Engineer: How does a small helical binder hold on to a patch made largely of methionine, leucine and phenylalanine, with arginines and aspartates at its margins? That is the problem posed by this DUF2383 domain-containing protein from Bacillota, for which we have a 78-residue minibinder.

The target sequence is: MNEDTRLLLKECDAGTKMAVDTIDQVLPSIHSSDFKNGLKKYRDAHVSFGDKLHALLSDGDEAAGDIGIMAKASARLMTGFRLMLDDSDKKIASMLTDGCNMGIKSIEKYLNQYTKASKEARKTAENIVRLEENMMEDLRPYL

The starting binder is: DRAEILAKLEDFFPKMRELARIGGEDAYRRLRQELRDVGEEVAELLEDEDASAEALREVHERGKRIIDRALREARRRA

In silico complex, binder last:
Amino acid sequence: MNEDTRLLLKECDAGTKMAVDTIDQVLPSIHSSDFKNGLKKYRDAHVSFGDKLHALLSDGDEAAGDIGIMAKASARLMTGFRLMLDDSDKKIASMLTDGCNMGIKSIEKYLNQYTKASKEARKTAENIVRLEENMMEDLRPYL
Amino acid sequence: DRAEILAKLEDFFPKMRELARIGGEDAYRRLRQELRDVGEEVAELLEDEDASAEALREVHERGKRIIDRALREARRRA
């Protein structure tokens, strides 16, 4: 596995892990059952991409990507404080939309940076961008 | 040093849960309102990689005073 492929897959893996953690953190606070059920489907989709990324990294004999312990703690605290201040469905949808936008921006940056990444790794990253775009569209009614 | 203050900030959440248990929804809502500025400042500082542990400590001390006072009032009325 070349270096660009490994780095792209690791960054995508870290991103999907953070997305699952964020979704898990906000789900108990969601009031609308339609919102909650829709978000569970997106959680499962992120888990599925995480499994695919782990399989691709394992075939390359690479350790799975991970969020640093300090970065994960900071992200968890930020979400926790924001939910403490406002746990309305509207605020949660806004926070998730912001997360989707940041995720898309990050992955597009990685695709531009890791130009030698394999066709399969680049396609996987592009499919994750599509997942985030679909999620933002489905979040719009709750904004 | 930074890790230490992040751990202390996590202590806010069990204290908030205790306040909700003792003082009910109204006391919890008032505490959330009093903590608004602290919460926003913490979030901003956590996004800033260059933010000092001292800045986080100052915000933590302000939040702690607010929470501890609210807990004392709720326990007195209980």

Analyst: Nonpolar side chains offer surface to bury but little directional guidance, so both shape and charge need attention. Nothing here has been assayed: every structure and every effect on binding is a model's prediction. The starting binder has no reliably modelled position on the target. Each trial alters the best design so far, which we call the template.

Engineer: The first trial makes two changes in the binder's second helix, p.Arg36Asp and p.Glu47Leu. What happens?

Analyst: Predicted affinity falls. One change reverses a charge and the other removes one, but neither design settles into a dependable pose, so contacts cannot explain the loss. The starting design remains the template.

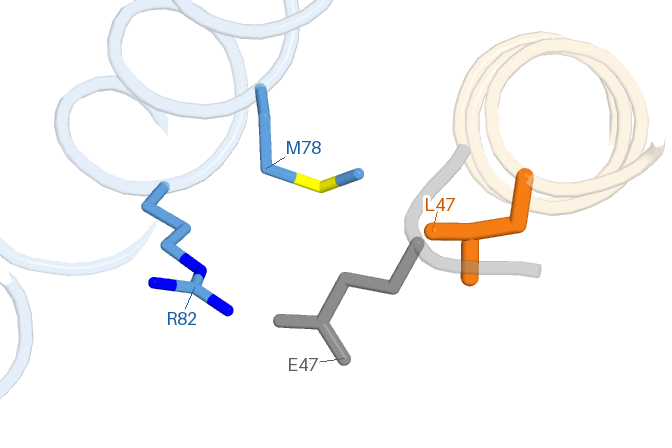
The binder change p.Glu47Leu near target Met78 and Arg82, with the old side chain gray, the new one orange and target residues blue. Only one of the repeated predictions is pictured each time, with dashes for its possible hydrogen bonds; a bond that most other predictions lack is treated as absent in the text.

Engineer: What about p.Gln33Asp, in the same helix?

Analyst: Predicted binding is essentially unchanged. A neutral amide becomes a shorter acid, the binder's placement stays uncertain, and the change is not kept.

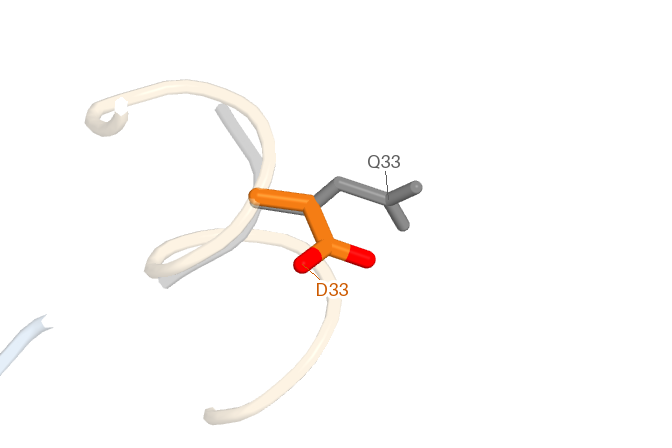
The binder change p.Gln33Asp, with no target residue close enough to be drawn.

Engineer: Next come p.Leu6Phe in the first helix, and p.Gly39Ser and p.Glu40Arg in the second.

Analyst: Predicted affinity rises sharply, and a credible pose emerges. Binder Phe6 lies against target Met70, Ala73, Ser74 and Leu77, while binder Ser39 and Arg40 both meet target Leu85. A broad aromatic ring plausibly suits the space around the small alanine and serine, and serine favors a helix more than glycine does. The trial cannot apportion credit, but all three changes enter the template.

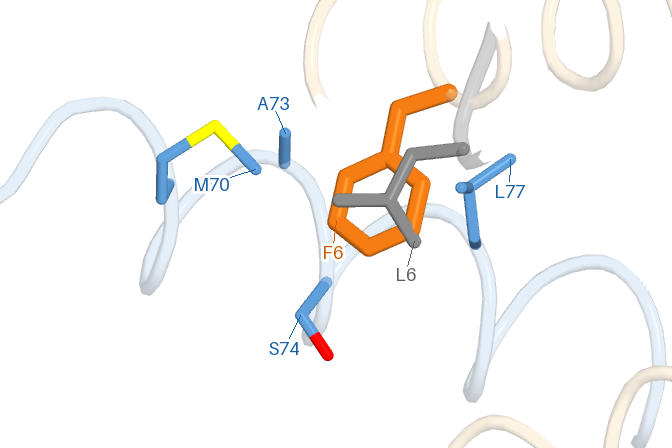
The binder change p.Leu6Phe beside target Met70, Ala73, Ser74 and Leu77.

Engineer: How does p.Leu46Met fare in the second helix?

Analyst: It underperforms in silico. Binder Leu46 rests on target Leu77 and Met78, whereas methionine keeps Leu77 and trades Met78 for Ser74. A new salt bridge between binder Glu10 and target Arg76 does not make up the difference. Branched leucine may fill this spot better than a slender, flexible chain, and it stays.

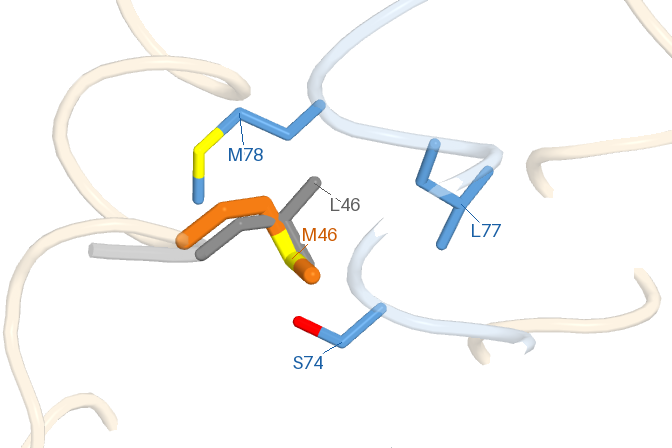
The binder change p.Leu46Met among target Ser74, Leu77 and Met78.

Engineer: Suppose we combine p.Phe6Ala, p.Ala43Tyr and p.Leu46Phe.

Analyst: Predicted binding is greatly reduced, and the pose becomes unreliable. Alanine removes the ring that spanned target Met70 to Leu77. Meanwhile, large rings replace binder Ala43, which grazed target Met78, and Leu46, which lay on Leu77 and Met78. A gap at one end or crowding in the middle could be responsible. The template stands.

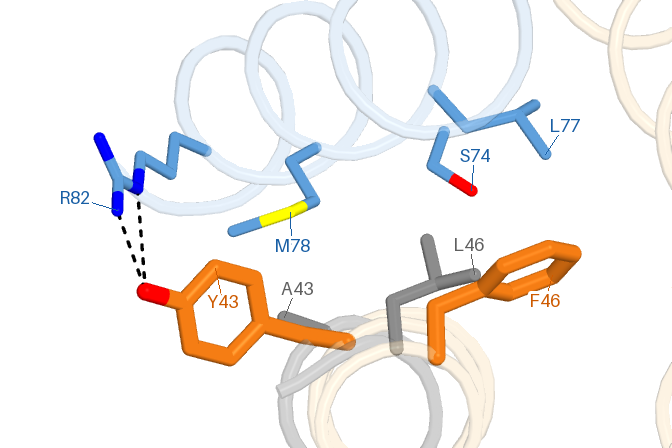
The binder changes p.Leu46Phe and p.Ala43Tyr near target Ser74, Leu77, Met78 and Arg82.

Engineer: And p.Arg40Lys on its own?

Analyst: Predicted affinity holds about level. Lysine leans on target Leu85 as arginine does. Both offer a long aliphatic stem and a positive tip, so arginine's particular head group seems dispensable. With nothing gained, the template keeps Arg40.

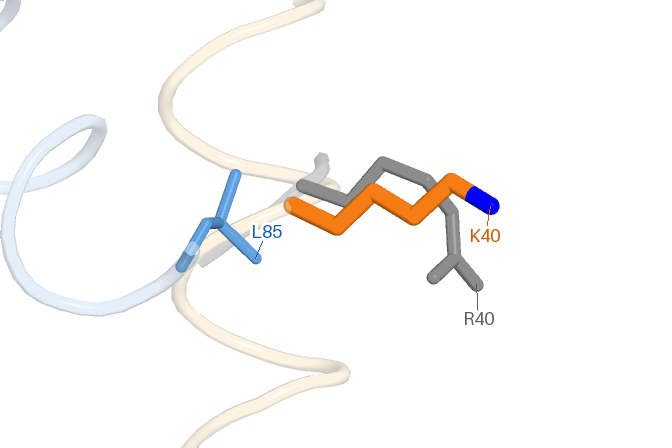
The binder change p.Arg40Lys next to target Leu85.

Engineer: What if p.Ser39Gly and p.Arg40Glu restore the starting residues there?

Analyst: Predicted affinity falls steeply. Serine's contact with target Leu85 gives way to a glycine that only brushes Phe81, Met84 and Leu85. Binder Glu40 still reaches Leu85, but binder Arg32 loses its hydrogen bond to the backbone of target Leu83. Glycine may loosen the helix, and glutamate may be unwelcome near target Asp86 and Asp87. Since Phe6 is still present, this pair matters in its own right, though its members are not separated. Ser39 and Arg40 stay.

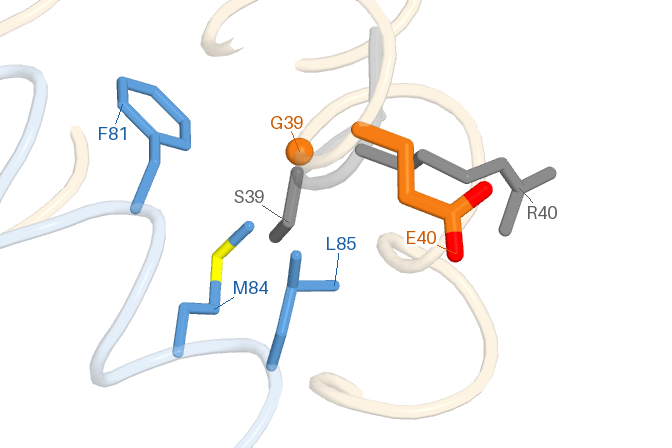
The binder changes p.Ser39Gly and p.Arg40Glu near target Phe81, Met84 and Leu85.

Engineer: Back in the first helix, what do p.Arg2Lys and p.Leu9Val do?

Analyst: The variant underperforms badly in silico, with no trustworthy placement. In the template, binder Arg2 just skims target Met70, while Leu9 nestles against target Leu77 and Phe81. Valine is shorter and less comfortable in a helix, making it the likelier culprit, though that is an inference. Neither change is adopted.

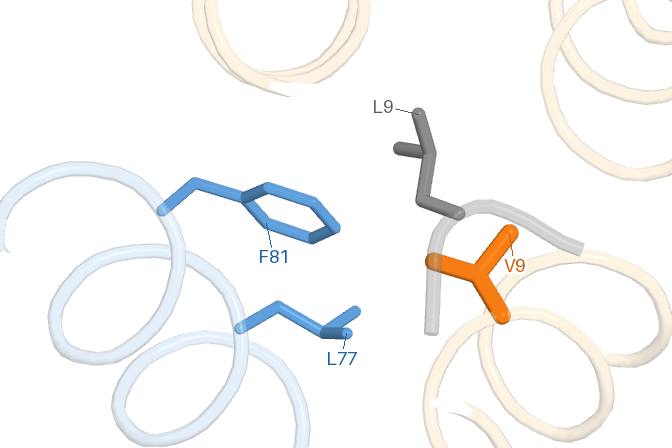
The binder change p.Leu9Val facing target Leu77 and Phe81.

Engineer: Then there is p.Ala43Thr, in the second helix.

Analyst: Predicted binding is improved. Alanine hardly reaches target Met78, but threonine sits against both Met78 and Phe81. Its extra methyl and hydroxyl groups seem to fill a small gap without demanding much room. This change stands alone, so it earns the credit, and Thr43 joins the template.

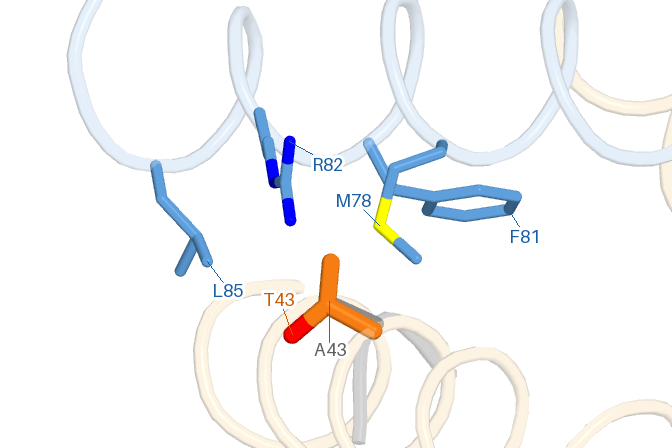
The binder change p.Ala43Thr with target Met78, Phe81, Arg82 and Leu85.

Engineer: What comes of p.Glu10Met with p.Arg32Tyr?

Analyst: Predicted affinity drops a long way, and the pose is no longer dependable. In the template, binder Glu10 touches target Leu77. Binder Arg32, in the second helix, lies along target Met84, hydrogen-bonds to the backbone of Leu83 and Met84, and forms a salt bridge with Asp87. Tyrosine cannot reproduce that charged network, which probably matters, although Met10 may contribute too. Both are discarded.

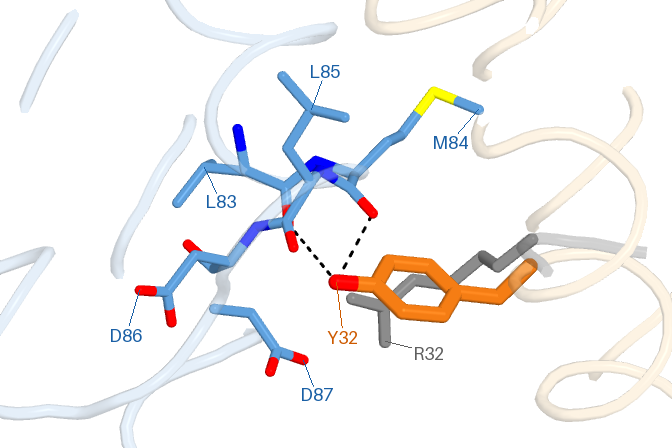
The binder change p.Arg32Tyr near target Leu83, Met84, Leu85, Asp86 and Asp87.

Engineer: And p.Leu9Ala together with p.Leu35Ile?

Analyst: Again predicted binding is heavily reduced, and the binder cannot be placed with confidence. Alanine is presumably too short to cover target Leu77 and Phe81, while isoleucine reshapes a second-helix side chain that met target Met84. Both trials that shorten Leu9 fare poorly, suggesting that its reach matters, but each includes another change. The template keeps both leucines.

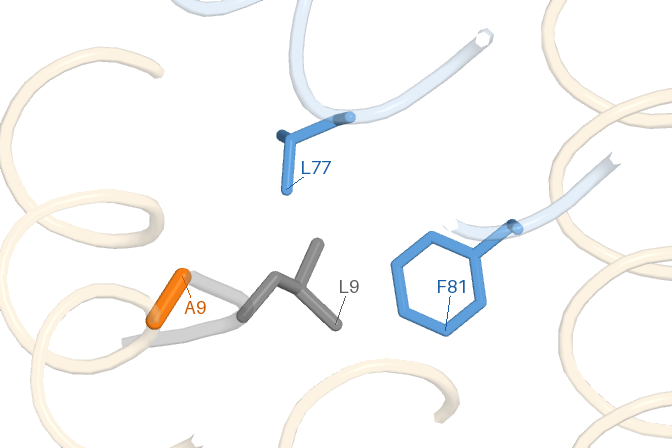
The binder change p.Leu9Ala near target Leu77 and Phe81, with the variant laid onto the earlier pose.

Engineer: The next trial pairs p.Met16Tyr in the first helix with p.Glu47Met in the second.

Analyst: It underperforms in silico by a wide margin. Binder Tyr16 meets target Met84 as methionine did, and binder Met47 retains target Met78, but the glutamate's salt bridge to target Arg82 is gone. Binder Thr43 also loses Met78 and Phe81, and Arg32 loses its bond to the Leu83 backbone. Binder Phe13, Arg36 and Ser39 gain contacts with target Leu77, Leu85 and Phe81, respectively, without compensating. The missing charge or the bulky tyrosine may unsettle the fit, and neither is carried forward.

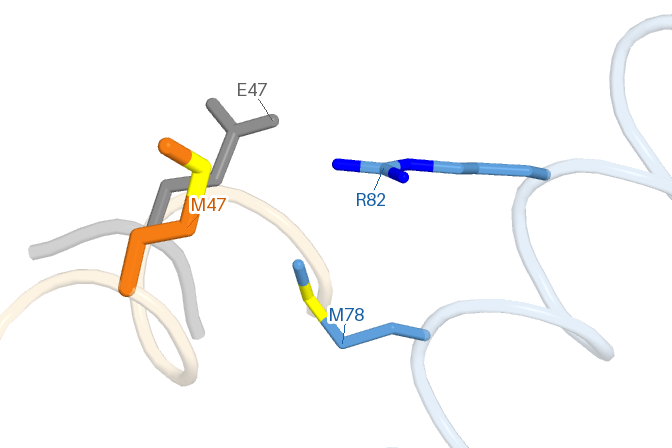
The binder change p.Glu47Met beside target Met78 and Arg82.

Engineer: How about p.Met16Ala with p.Leu56Tyr, in the third helix?

Analyst: This variant outperforms the template in silico. Binder Ala16 has only a glancing contact with target Met84, and binder Leu35 largely loses that residue too. However, binder Arg2 now rests on target Met70, Glu10 on Arg76, and Phe13 on Leu77. Less bulk at position 16 may let the first helix settle closer. Position 56 has no persistent target contact before or after, so the contacts leave its role unexplained. Both changes enter the template.

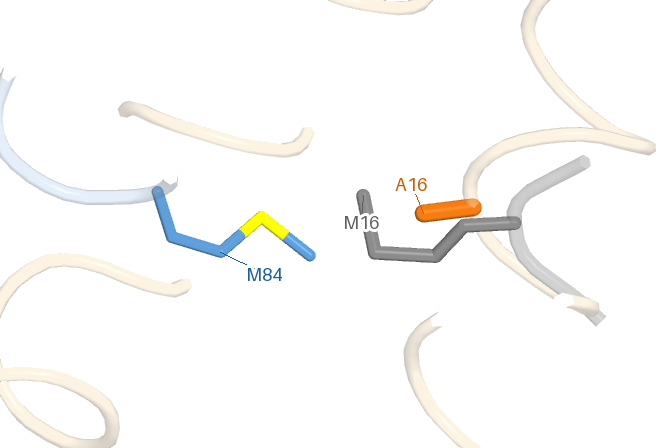
The binder change p.Met16Ala next to target Met84.

Engineer: What follows from p.Phe6Leu, p.Phe13Arg and p.Asp68Glu?

Analyst: Predicted affinity falls drastically, leaving no convincing pose. Leucine shrinks the side chain at position 6, and arginine puts a charge where binder Phe13 covered target Leu77, Gly80, Phe81 and Met84. Glycine, lacking a side chain, probably leaves a hollow suited to a ring. Binder Asp68, in the third helix, makes no lasting target contact, so the lost aromatics are the more plausible causes. The template is retained.

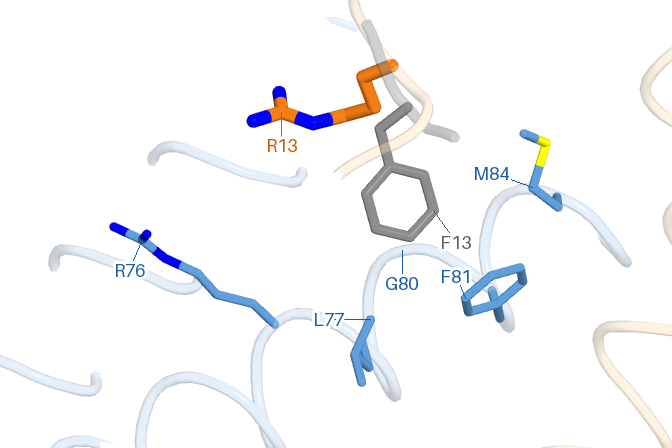
The binder change p.Phe13Arg near target Arg76, Leu77, Gly80, Phe81 and Met84, with the variant laid onto the earlier pose.

Engineer: And p.Arg2Phe alongside p.Leu35Arg?

Analyst: Predicted binding is markedly reduced, and the binder adopts a different pose. Where binder Arg2 met target Met70, phenylalanine meets Ala75, Arg76 and Thr79. Binder Leu35 only grazed target Met84, whereas arginine hydrogen-bonds to the Leu83 backbone and lies against Leu85. These new contacts belong to a rearranged complex, so they cannot be read as additions to the old interface. Neither change is kept.

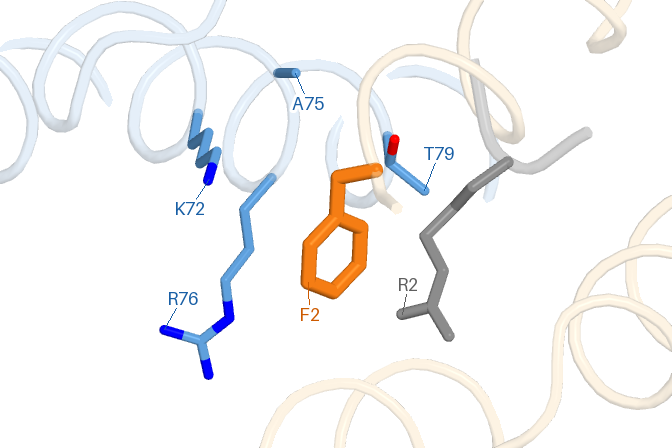
The binder change p.Arg2Phe near target Lys72, Ala75, Arg76 and Thr79, with the old binder laid onto the new pose.

Engineer: What about p.Phe6Ile, p.Arg36Gln and p.Ser39Glu?

Analyst: The combination strongly underperforms in silico, and its placement is uncertain. Isoleucine lacks the flat ring that covered target Met70, Ala73, Ser74 and Leu77. Glutamine replaces an arginine that merely brushed target Leu85, and glutamate brings bulk and charge to where serine fitted against Phe81 and Leu85. Every replacement of Phe6 accompanies a large predicted loss, though none is made alone. The template stays as it is.

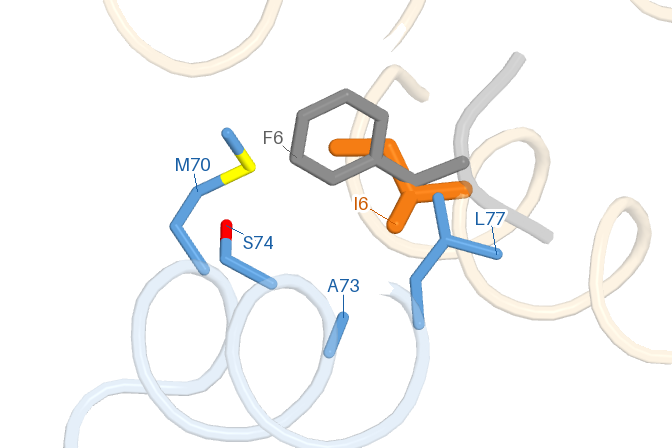
The binder change p.Phe6Ile beside target Met70, Ala73, Ser74 and Leu77.

Engineer: Which design comes out best overall?

Analyst: It is the template carrying p.Leu6Phe, p.Met16Ala, p.Gly39Ser, p.Glu40Arg, p.Ala43Thr and p.Leu56Tyr. Its predicted binding is greatly improved over the start, and its interface is confidently modelled.

Its sequence is: DRAEIFAKLEDFFPKARELARIGGEDAYRRLRQELRDVSREVTELLEDEDASAEAYREVHERGKRIIDRALREARRRA

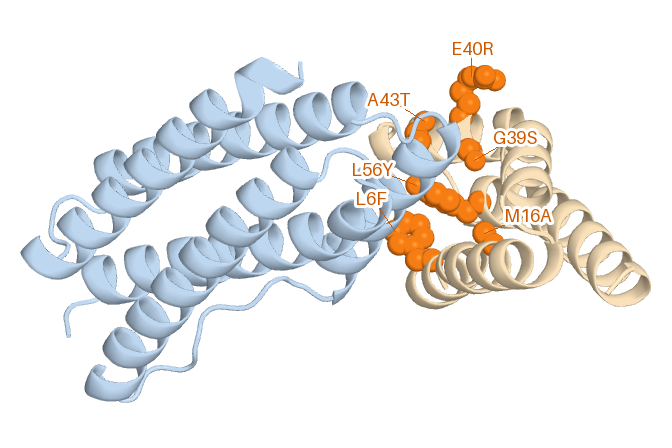
The whole final complex, with the target pale blue, the binder pale orange and the side chains that differ from the start as orange spheres.

Engineer: So what does this target want from a binder?

Analyst: The predictions favor two helices covering the target's nonpolar stretch from Met70 to Leu85. On the binder's first helix, they favor aromatic rings at positions 6 and 13 and a full-length leucine at 9, converging on target Leu77. On the second, they favor small serine and threonine at 39 and 43, and leucine at 46 against target Leu77 and Met78. Binder Phe12 and Val42 also contact target Phe81, though neither is varied.

At the edges, the favored design pairs binder Arg32 with target Asp87 and the Met84 backbone, and binder Glu47 with target Arg82. Arginine or lysine serves at 40, and alanine suffices at 16. The predictions argue against shrinking the central hydrophobic side chains, crowding 43 and 46 with rings, putting charge at 13 or 39, or trading the edge salt bridges for uncharged bulk. Those cautions rest on combined changes, so they are less certain than the individually modelled preferences for threonine over alanine at 43 and leucine over methionine at 46.